Student: The target is bacterial translation initiation factor IF-1, with this sequence: MAKDAIKIRAKVKEIYSTDEYLVTLESGQDIKANISGKMRVNRIRILPGDEVDVELSPYNLQRGRITYRHNR

The starting antibody Fv, numbered sequentially along each chain, is: VH: QVQLVQSGAEVKKPGSSVKVSCKSSGGSLLDARLSWVRQAPGQGLDWMGGIIPMILYTAYAQKFQGRVTISADIFSNTAYMELNSLTSEDTAVYFCARSNTLNKSIYYDVWGQGTTVTVSS VL: QSALTQPPAVSGTPGQRVTISCSGSDSKIADLDINWYQQFPGTAPKLLIYSNNKRPSVVPDRFSGSKSGTSASLAISGLQSEDEAEYYCAALIDALTHLVFGGGTQLTVL

The predicted pose of the binder on its target:
Amino acid sequence: MAKDAIKIRAKVKEIYSTDEYLVTLESGQDIKANISGKMRVNRIRILPGDEVDVELSPYNLQRGRITYRHNR
Amino acid sequence: QVQLVQSGAEVKKPGSSVKVSCKSSGGSLLDARLSWVRQAPGQGLDWMGGIIPMILYTAYAQKFQGRVTISADIFSNTAYMELNSLTSEDTAVYFCARSNTLNKSIYYDVWGQGTTVTVSS
Amino acid sequence: QSALTQPPAVSGTPGQRVTISCSGSDSKIADLDINWYQQFPGTAPKLLIYSNNKRPSVVPDRFSGSKSGTSASLAISGLQSEDEAEYYCAALIDALTHLVFGGGTQLTVL
Repeated sequence: MAKDAIKIRAKVKEIYSTDEYLVTLESGQDIKANISGKMRVNRIRILPGDEVDVELSPYNLQRGRITYRHNR
Repeated sequence: QVQLVQSGAEVKKPGSSVKVSCKSSGGSLLDARLSWVRQAPGQGLDWMGGIIPMILYTAYAQKFQGRVTISADIFSNTAYMELNSLTSEDTAVYFCARSNTLNKSIYYDVWGQGTTVTVSS
Repeated sequence: QSALTQPPAVSGTPGQRVTISCSGSDSKIADLDINWYQQFPGTAPKLLIYSNNKRPSVVPDRFSGSKSGTSASLAISGLQSEDEAEYYCAALIDALTHLVFGGGTQLTVL
């Protein structure tokens, strides 16, 4: 099924756990985000300050899924 | 109860720009999706674009891409639509509309009163 | 071309049931949530139906919406002269970030 998601850029602010992060959106608002299963399988490490791509459901703007980490 | 109050009517010359405001009361723009919809005399509703201020996400209809800029100021709880390079074909009533992002579905149940923009030489 | 097609006009007499159709250009309307708006001359649109068939509490229950796999319909039962207005179907596309309106249907009450 095609994934109908809003794709935005964000910056990692805090790491809550191996699966849960706080990211700051360009608006200045913070939301919780999880990493994608693909990034977990590929052992992509995410640190505070990293720029990431985040997917949001149009039905839930308070939580996102990190799908890509941009180069430092 | 949320209300949207738009700026007043404007008369513009071809080639100029117009910026219409839409002030929200009774609800924060951080909880809103806003759309701008225009209606030329005797014509249907024509979506121009929208903004989700919480995530600073904008979308524009292809017809208006490059001429329209939609923005929001959370501090003043006001959204804006600016349309450049006006022609007489831009003569219309311009509406803003709001959907609550906390609803489980997406629908625009609050509308501004409309702003008439007349473009004439 | 509008992605949503409506008849340009329908008419009825007081007390009658009328329907207004809304179809997609490629019959993919089954995947869309359809909303309906009512507009009187000189006023802003008013939401009548959302999520295909749900009605805001302020809207009388003689307005109803339905959707089959190929089209959506707005039904107005017990037609009244004050129902004379323009009616639009609408949907959200592209990850629900783009709003699309049908061409509108003028309802005349004879």

Tutor: Every structure and outcome here is a computed prediction, with no laboratory measurement behind it.

Student: The first step is heavy-chain I55->P in CDR-H2, where the isoleucine rests against target I6, L25 and L56. What happens?

Tutor: Predicted binding is much weaker, so the starting design remains the baseline. No reliable bound arrangement emerges. Proline probably removes hydrophobic contact and may also distort the loop.

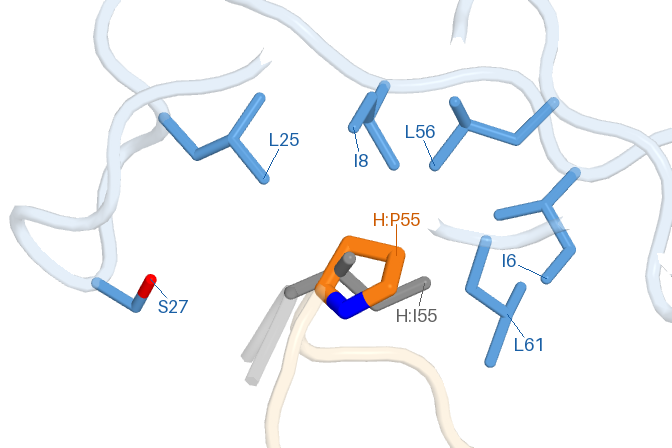
Heavy-chain I55->P, with the old side chain gray, the new one orange, and target I6, I8, L25, S27, L56 and L61 blue. In every panel, a dashed line is a polar contact in that particular model; the description keeps to bonds found in a majority of the models.

Student: What about heavy-chain L30->I in CDR-H1 with L56->W in CDR-H2? The first leucine touches target Q29, the second target E26 and S27.

Tutor: The pair is expected to reduce affinity. Both new residues keep those partners, but despite some gains elsewhere, heavy-chain I55 loses target L25 and L56. The bulky tryptophan may displace its neighbor, though either substitution could be responsible.

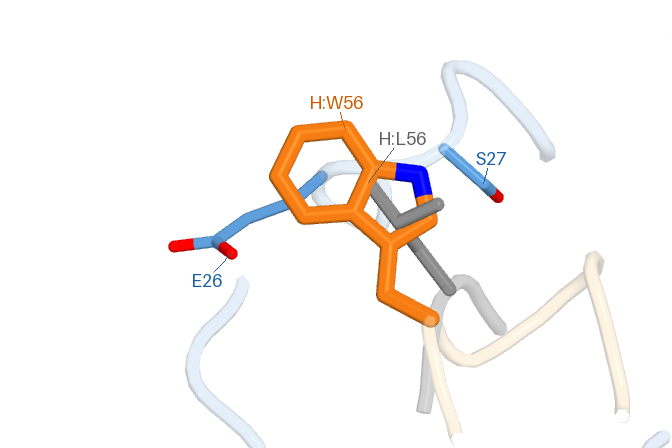
Heavy-chain L56->W beside target E26 and S27.

Student: Suppose heavy-chain L56->R comes with R33->T in CDR-H1. The leucine meets target E26 and S27, while the original arginine hydrogen-bonds to the backbone of target P58.

Tutor: That design is predicted to bind much more weakly, and its placement is too uncertain to read contacts from. Losing the hydrogen bond could matter, as could putting a charge in place of leucine.

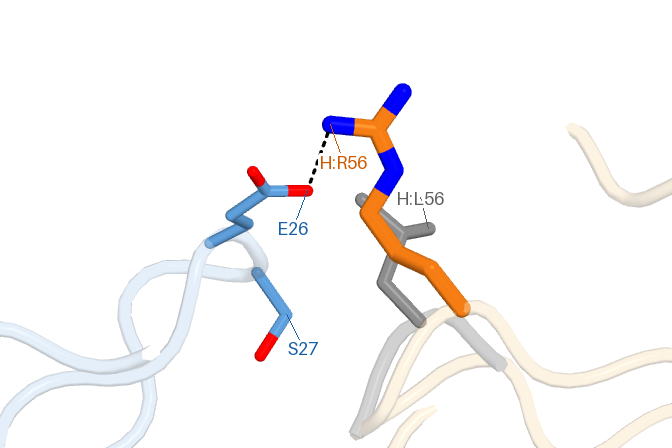
Heavy-chain L56->R with target E26 and S27.

Student: And light-chain A30->G in CDR-L1, where the alanine has no consistent contact with the target?

Tutor: It is predicted to be harmless but brings no gain, so the baseline stays. Glycine makes no lasting contact either, which probably explains why.

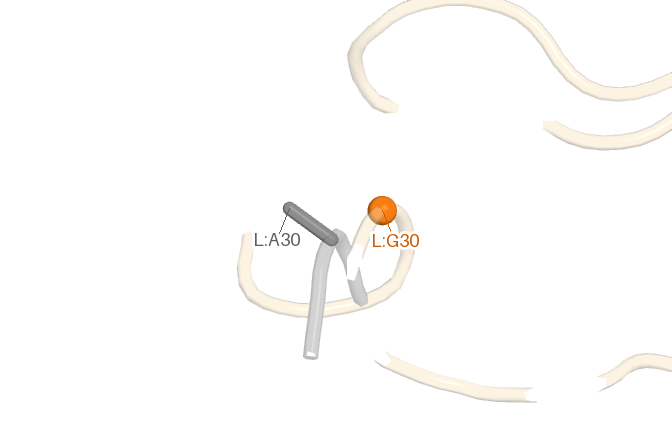
Light-chain A30->G, with no target residue near enough to draw.

Student: Heavy-chain R33 bonds to the backbone of target P58, and heavy-chain I55 lies against target I6, L25 and L56. How do R33->V and I55->Q fare together?

Tutor: They are predicted to be very harmful, leaving no dependable picture of the complex. Valine's side chain cannot make the hydrogen bond, and polar glutamine probably suits the hydrophobic patch poorly. Their effects cannot be separated here.

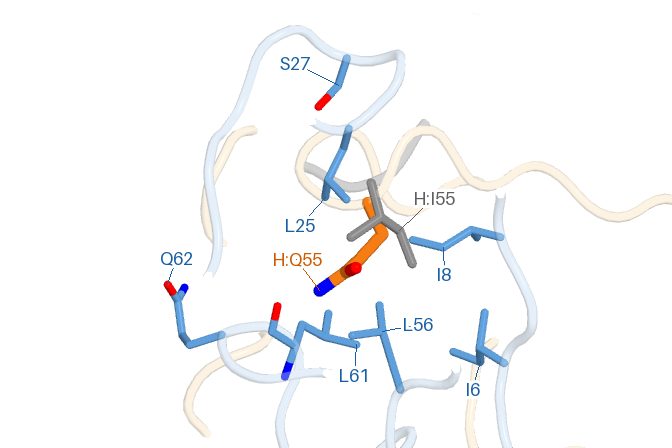
Heavy-chain I55->Q, laid onto the earlier design's pose, among target I6, I8, L25, S27, L56, L61 and Q62.

Student: What does heavy-chain L30->N do, given that the leucine leans on target Q29?

Tutor: Predicted binding is about the same, and leucine stays. Asparagine hydrogen-bonds to target Q29, apparently trading nonpolar contact for a polar one of similar worth.

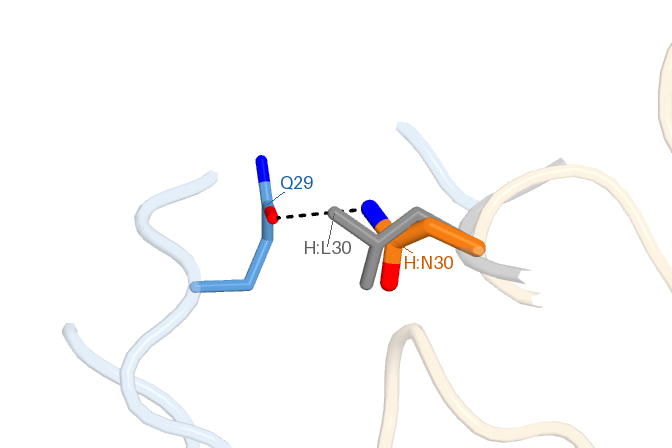
Heavy-chain L30->N next to target Q29.

Student: In CDR-L3, light-chain L96 sits against target P58 and Y59. What follows from L96->G?

Tutor: This variant is predicted to bind more tightly and becomes the baseline. Glycine only grazes those residues, but light-chain D33 gains a hydrogen bond to target Y59, heavy-chain I106 reaches target P58, and heavy-chain I52 meets target L61. Contacts from heavy-chain M54 to target Q62 and light-chain A95 to target A5 disappear. Removing the leucine may let the surrounding loops settle closer.

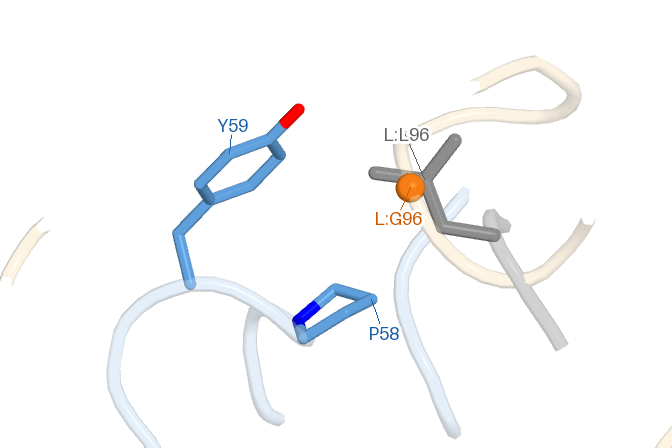
Light-chain L96->G beside target P58 and Y59.

Student: The next step pairs heavy-chain L56->S with I106->F in CDR-H3. The leucine contacts target E26 and S27, and the isoleucine target P58 and Y59. What is the result?

Tutor: Predicted binding is weaker. Serine hardly reaches its partners, and phenylalanine keeps only target Y59, which loses its bond to light-chain D33. Contacts around target L61 also shift. Too little side chain at one site or too much at the other could explain it.

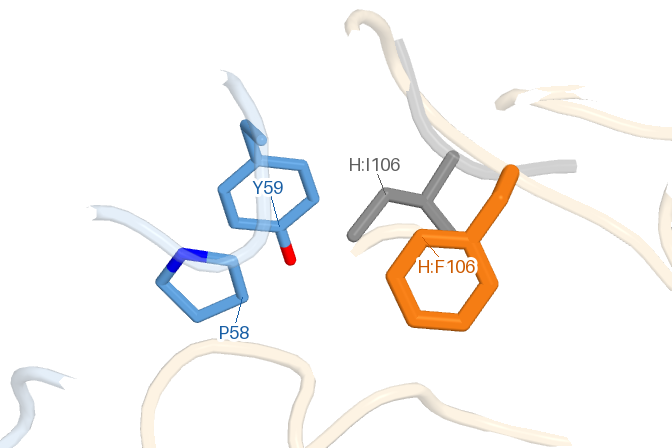
Heavy-chain I106->F with target P58 and Y59.

Student: How about light-chain T97->S in CDR-L3? In the baseline, the threonine touches target I6 and P58.

Tutor: It is expected to reduce affinity. Serine has no stable hold on the target, and light-chain D94 ends up near target D4. The missing methyl group probably costs packing, and the two negative charges may repel.

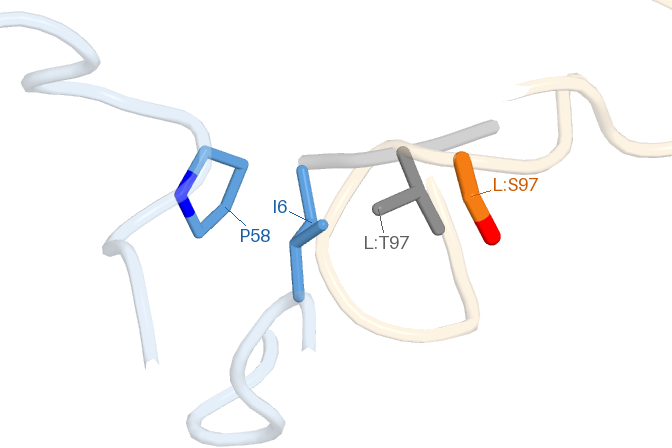
Light-chain T97->S with target I6 and P58.

Student: Heavy-chain T101, in CDR-H3, lies against target L61. What does T101->V give?

Tutor: The substitution is predicted to be harmful. Valine still touches target L61, so the contacts do not explain the result.

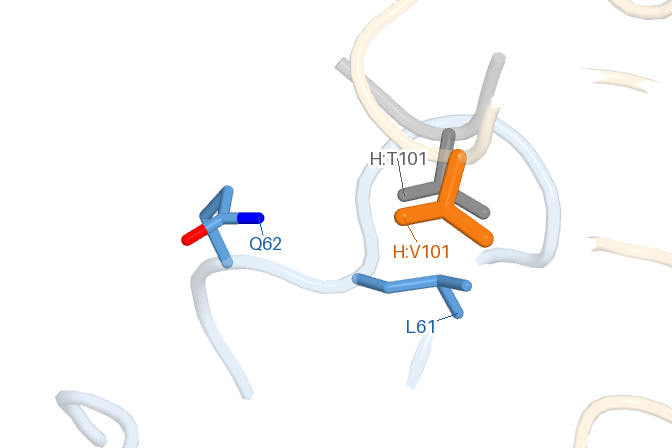
Heavy-chain T101->V near target L61 and Q62.

Student: Consider heavy-chain I55->L with L102->T in CDR-H3. The isoleucine now contacts target I6, I8, L25 and L56, while heavy-chain L102 just brushes target Q62.

Tutor: Predicted affinity is essentially unchanged, so neither is carried forward. The new leucine keeps target I6 and I8, and the threonine has no regular partner. Light-chain A95 gains target A5, while light-chain T97 loses target P58. A similar hydrophobic side chain seems tolerable at heavy-chain 55, at least in this pairing.

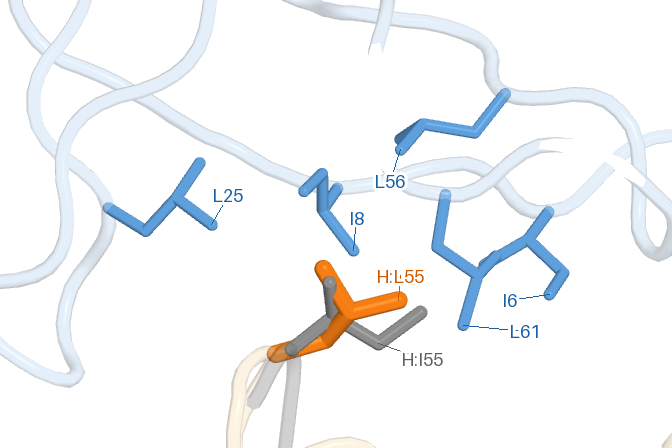
Heavy-chain I55->L among target I6, I8, L25, L56 and L61.

Student: What of heavy-chain L30->W with K104->G in CDR-H3? The leucine touches target Q29, and the lysine only skims target Y59.

Tutor: Together they are expected to enhance affinity, and both enter the baseline. Tryptophan lies across target S27 and Q29 and hydrogen-bonds to the latter. Glycine still only skims target Y59, and light-chain T97 loses target P58. The broad ring with its NH donor may help by combining packing and polar contact, but this step alone cannot assign the credit.

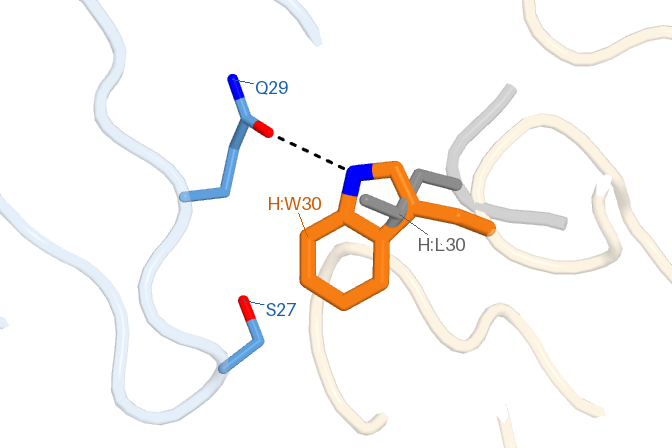
Heavy-chain L30->W beside target S27 and Q29.

Student: And heavy-chain I106->L, where the isoleucine rests on target P58 and Y59?

Tutor: That variant is predicted to bind more weakly. Leucine keeps both partners, and light-chain A95 even gains target D4, A5 and I6, so the contacts offer no clear cause. Isoleucine's branching may fit better.

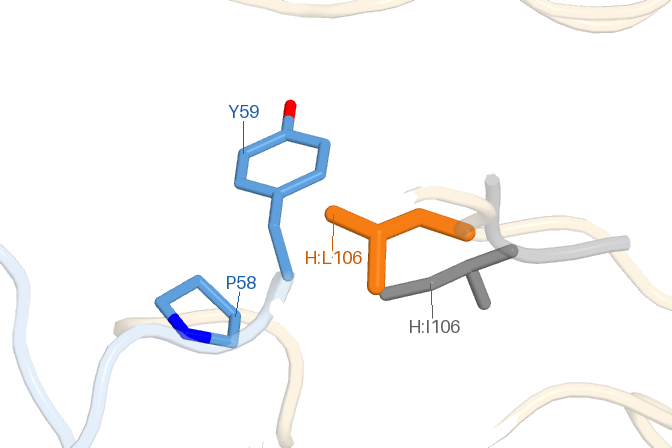
Heavy-chain I106->L next to target P58 and Y59.

Student: What happens with heavy-chain L56->A alone, replacing the leucine against target E26 and S27?

Tutor: Predicted binding is weaker. Alanine keeps target S27 but loses E26, although the light chain picks up contacts with target D4, A5 and I6. Leucine's reach probably matters, since even a charged residue like glutamate offers a nonpolar stretch to lean on.

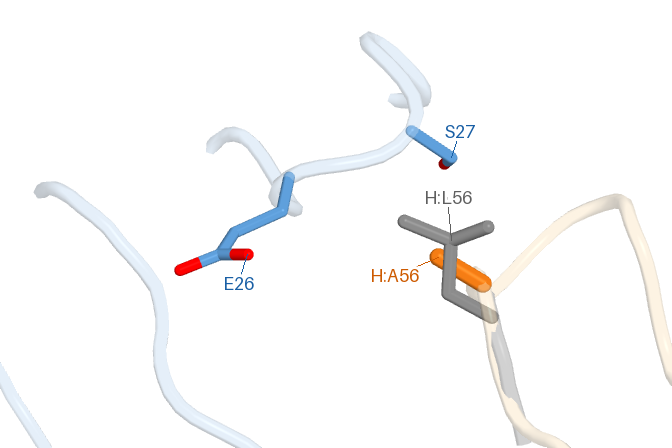
Heavy-chain L56->A with target E26 and S27.

Student: Heavy-chain W30 covers target S27 and Q29 and hydrogen-bonds to the latter. What does W30->L do, with heavy-chain G104 retained?

Tutor: It is predicted to be harmful, so tryptophan stays. Leucine touches only target Q29, without the hydrogen bond. This isolates a contribution from tryptophan, probably through its wider surface and polar bond. Whether heavy-chain K104->G also helps remains unsettled.

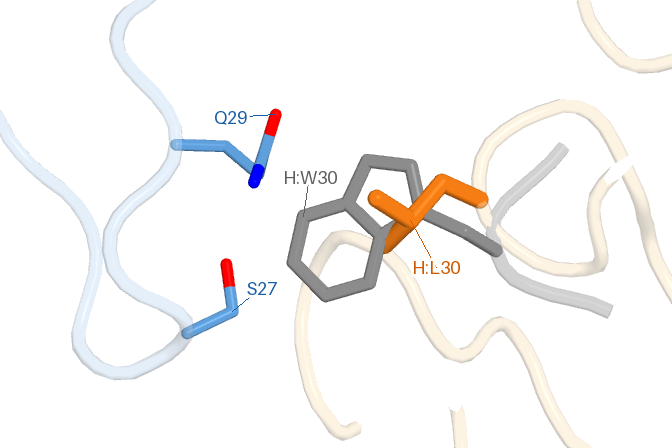
Heavy-chain W30->L near target S27 and Q29.

Student: Which design is best overall?

Tutor: The one carrying light-chain L96->G and heavy-chain L30->W and K104->G. It is predicted to bind much more tightly than the start, with moderate confidence in its modelled interface. Its sequence is: VH: QVQLVQSGAEVKKPGSSVKVSCKSSGGSLWDARLSWVRQAPGQGLDWMGGIIPMILYTAYAQKFQGRVTISADIFSNTAYMELNSLTSEDTAVYFCARSNTLNGSIYYDVWGQGTTVTVSS VL: QSALTQPPAVSGTPGQRVTISCSGSDSKIADLDINWYQQFPGTAPKLLIYSNNKRPSVVPDRFSGSKSGTSASLAISGLQSEDEAEYYCAALIDAGTHLVFGGGTQLTVL

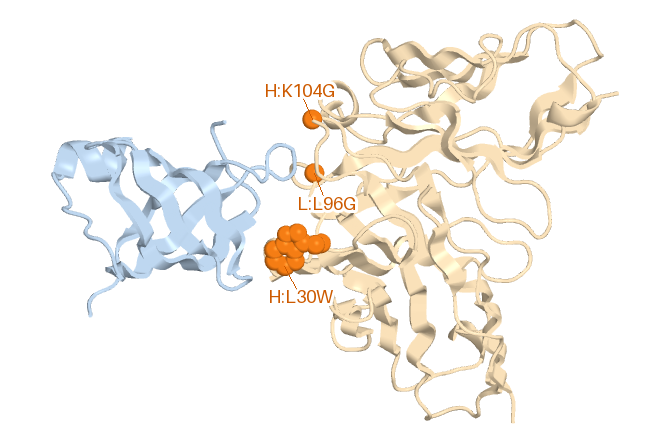
The whole final complex, with the target pale blue, the binder pale orange, and side chains that differ from the start as orange spheres.

Student: So what does this target want from a binder?

Tutor: The predictions favor a largely hydrophobic CDR-H2. Heavy-chain 55 needs an aliphatic side chain, isoleucine or perhaps leucine, for the patch around target I6, L25 and L56. Leucine fares best among the residues tried at heavy-chain 56, against target E26 and S27. Heavy-chain I52, M54 and Y57 add contacts, including a backbone hydrogen bond from M54 to target S27, but no step varies them.

Around that core, they favor tryptophan at heavy-chain 30 for target S27 and Q29, isoleucine at heavy-chain 106 for target P58 and Y59, and glycine at light-chain 96, which seems to let light-chain D33 bond to target Y59. Threonine is preferred to serine at light-chain 97 and to valine at heavy-chain 101. Heavy-chain R33 looks worth keeping for its bond to the backbone of target P58, though it is never changed alone.

The predictions argue against proline at heavy-chain 55, trimming heavy-chain L56 and reshaping heavy-chain I106. Less certainly, because these come only in pairs, they also discourage glutamine at heavy-chain 55 and tryptophan or arginine at heavy-chain 56.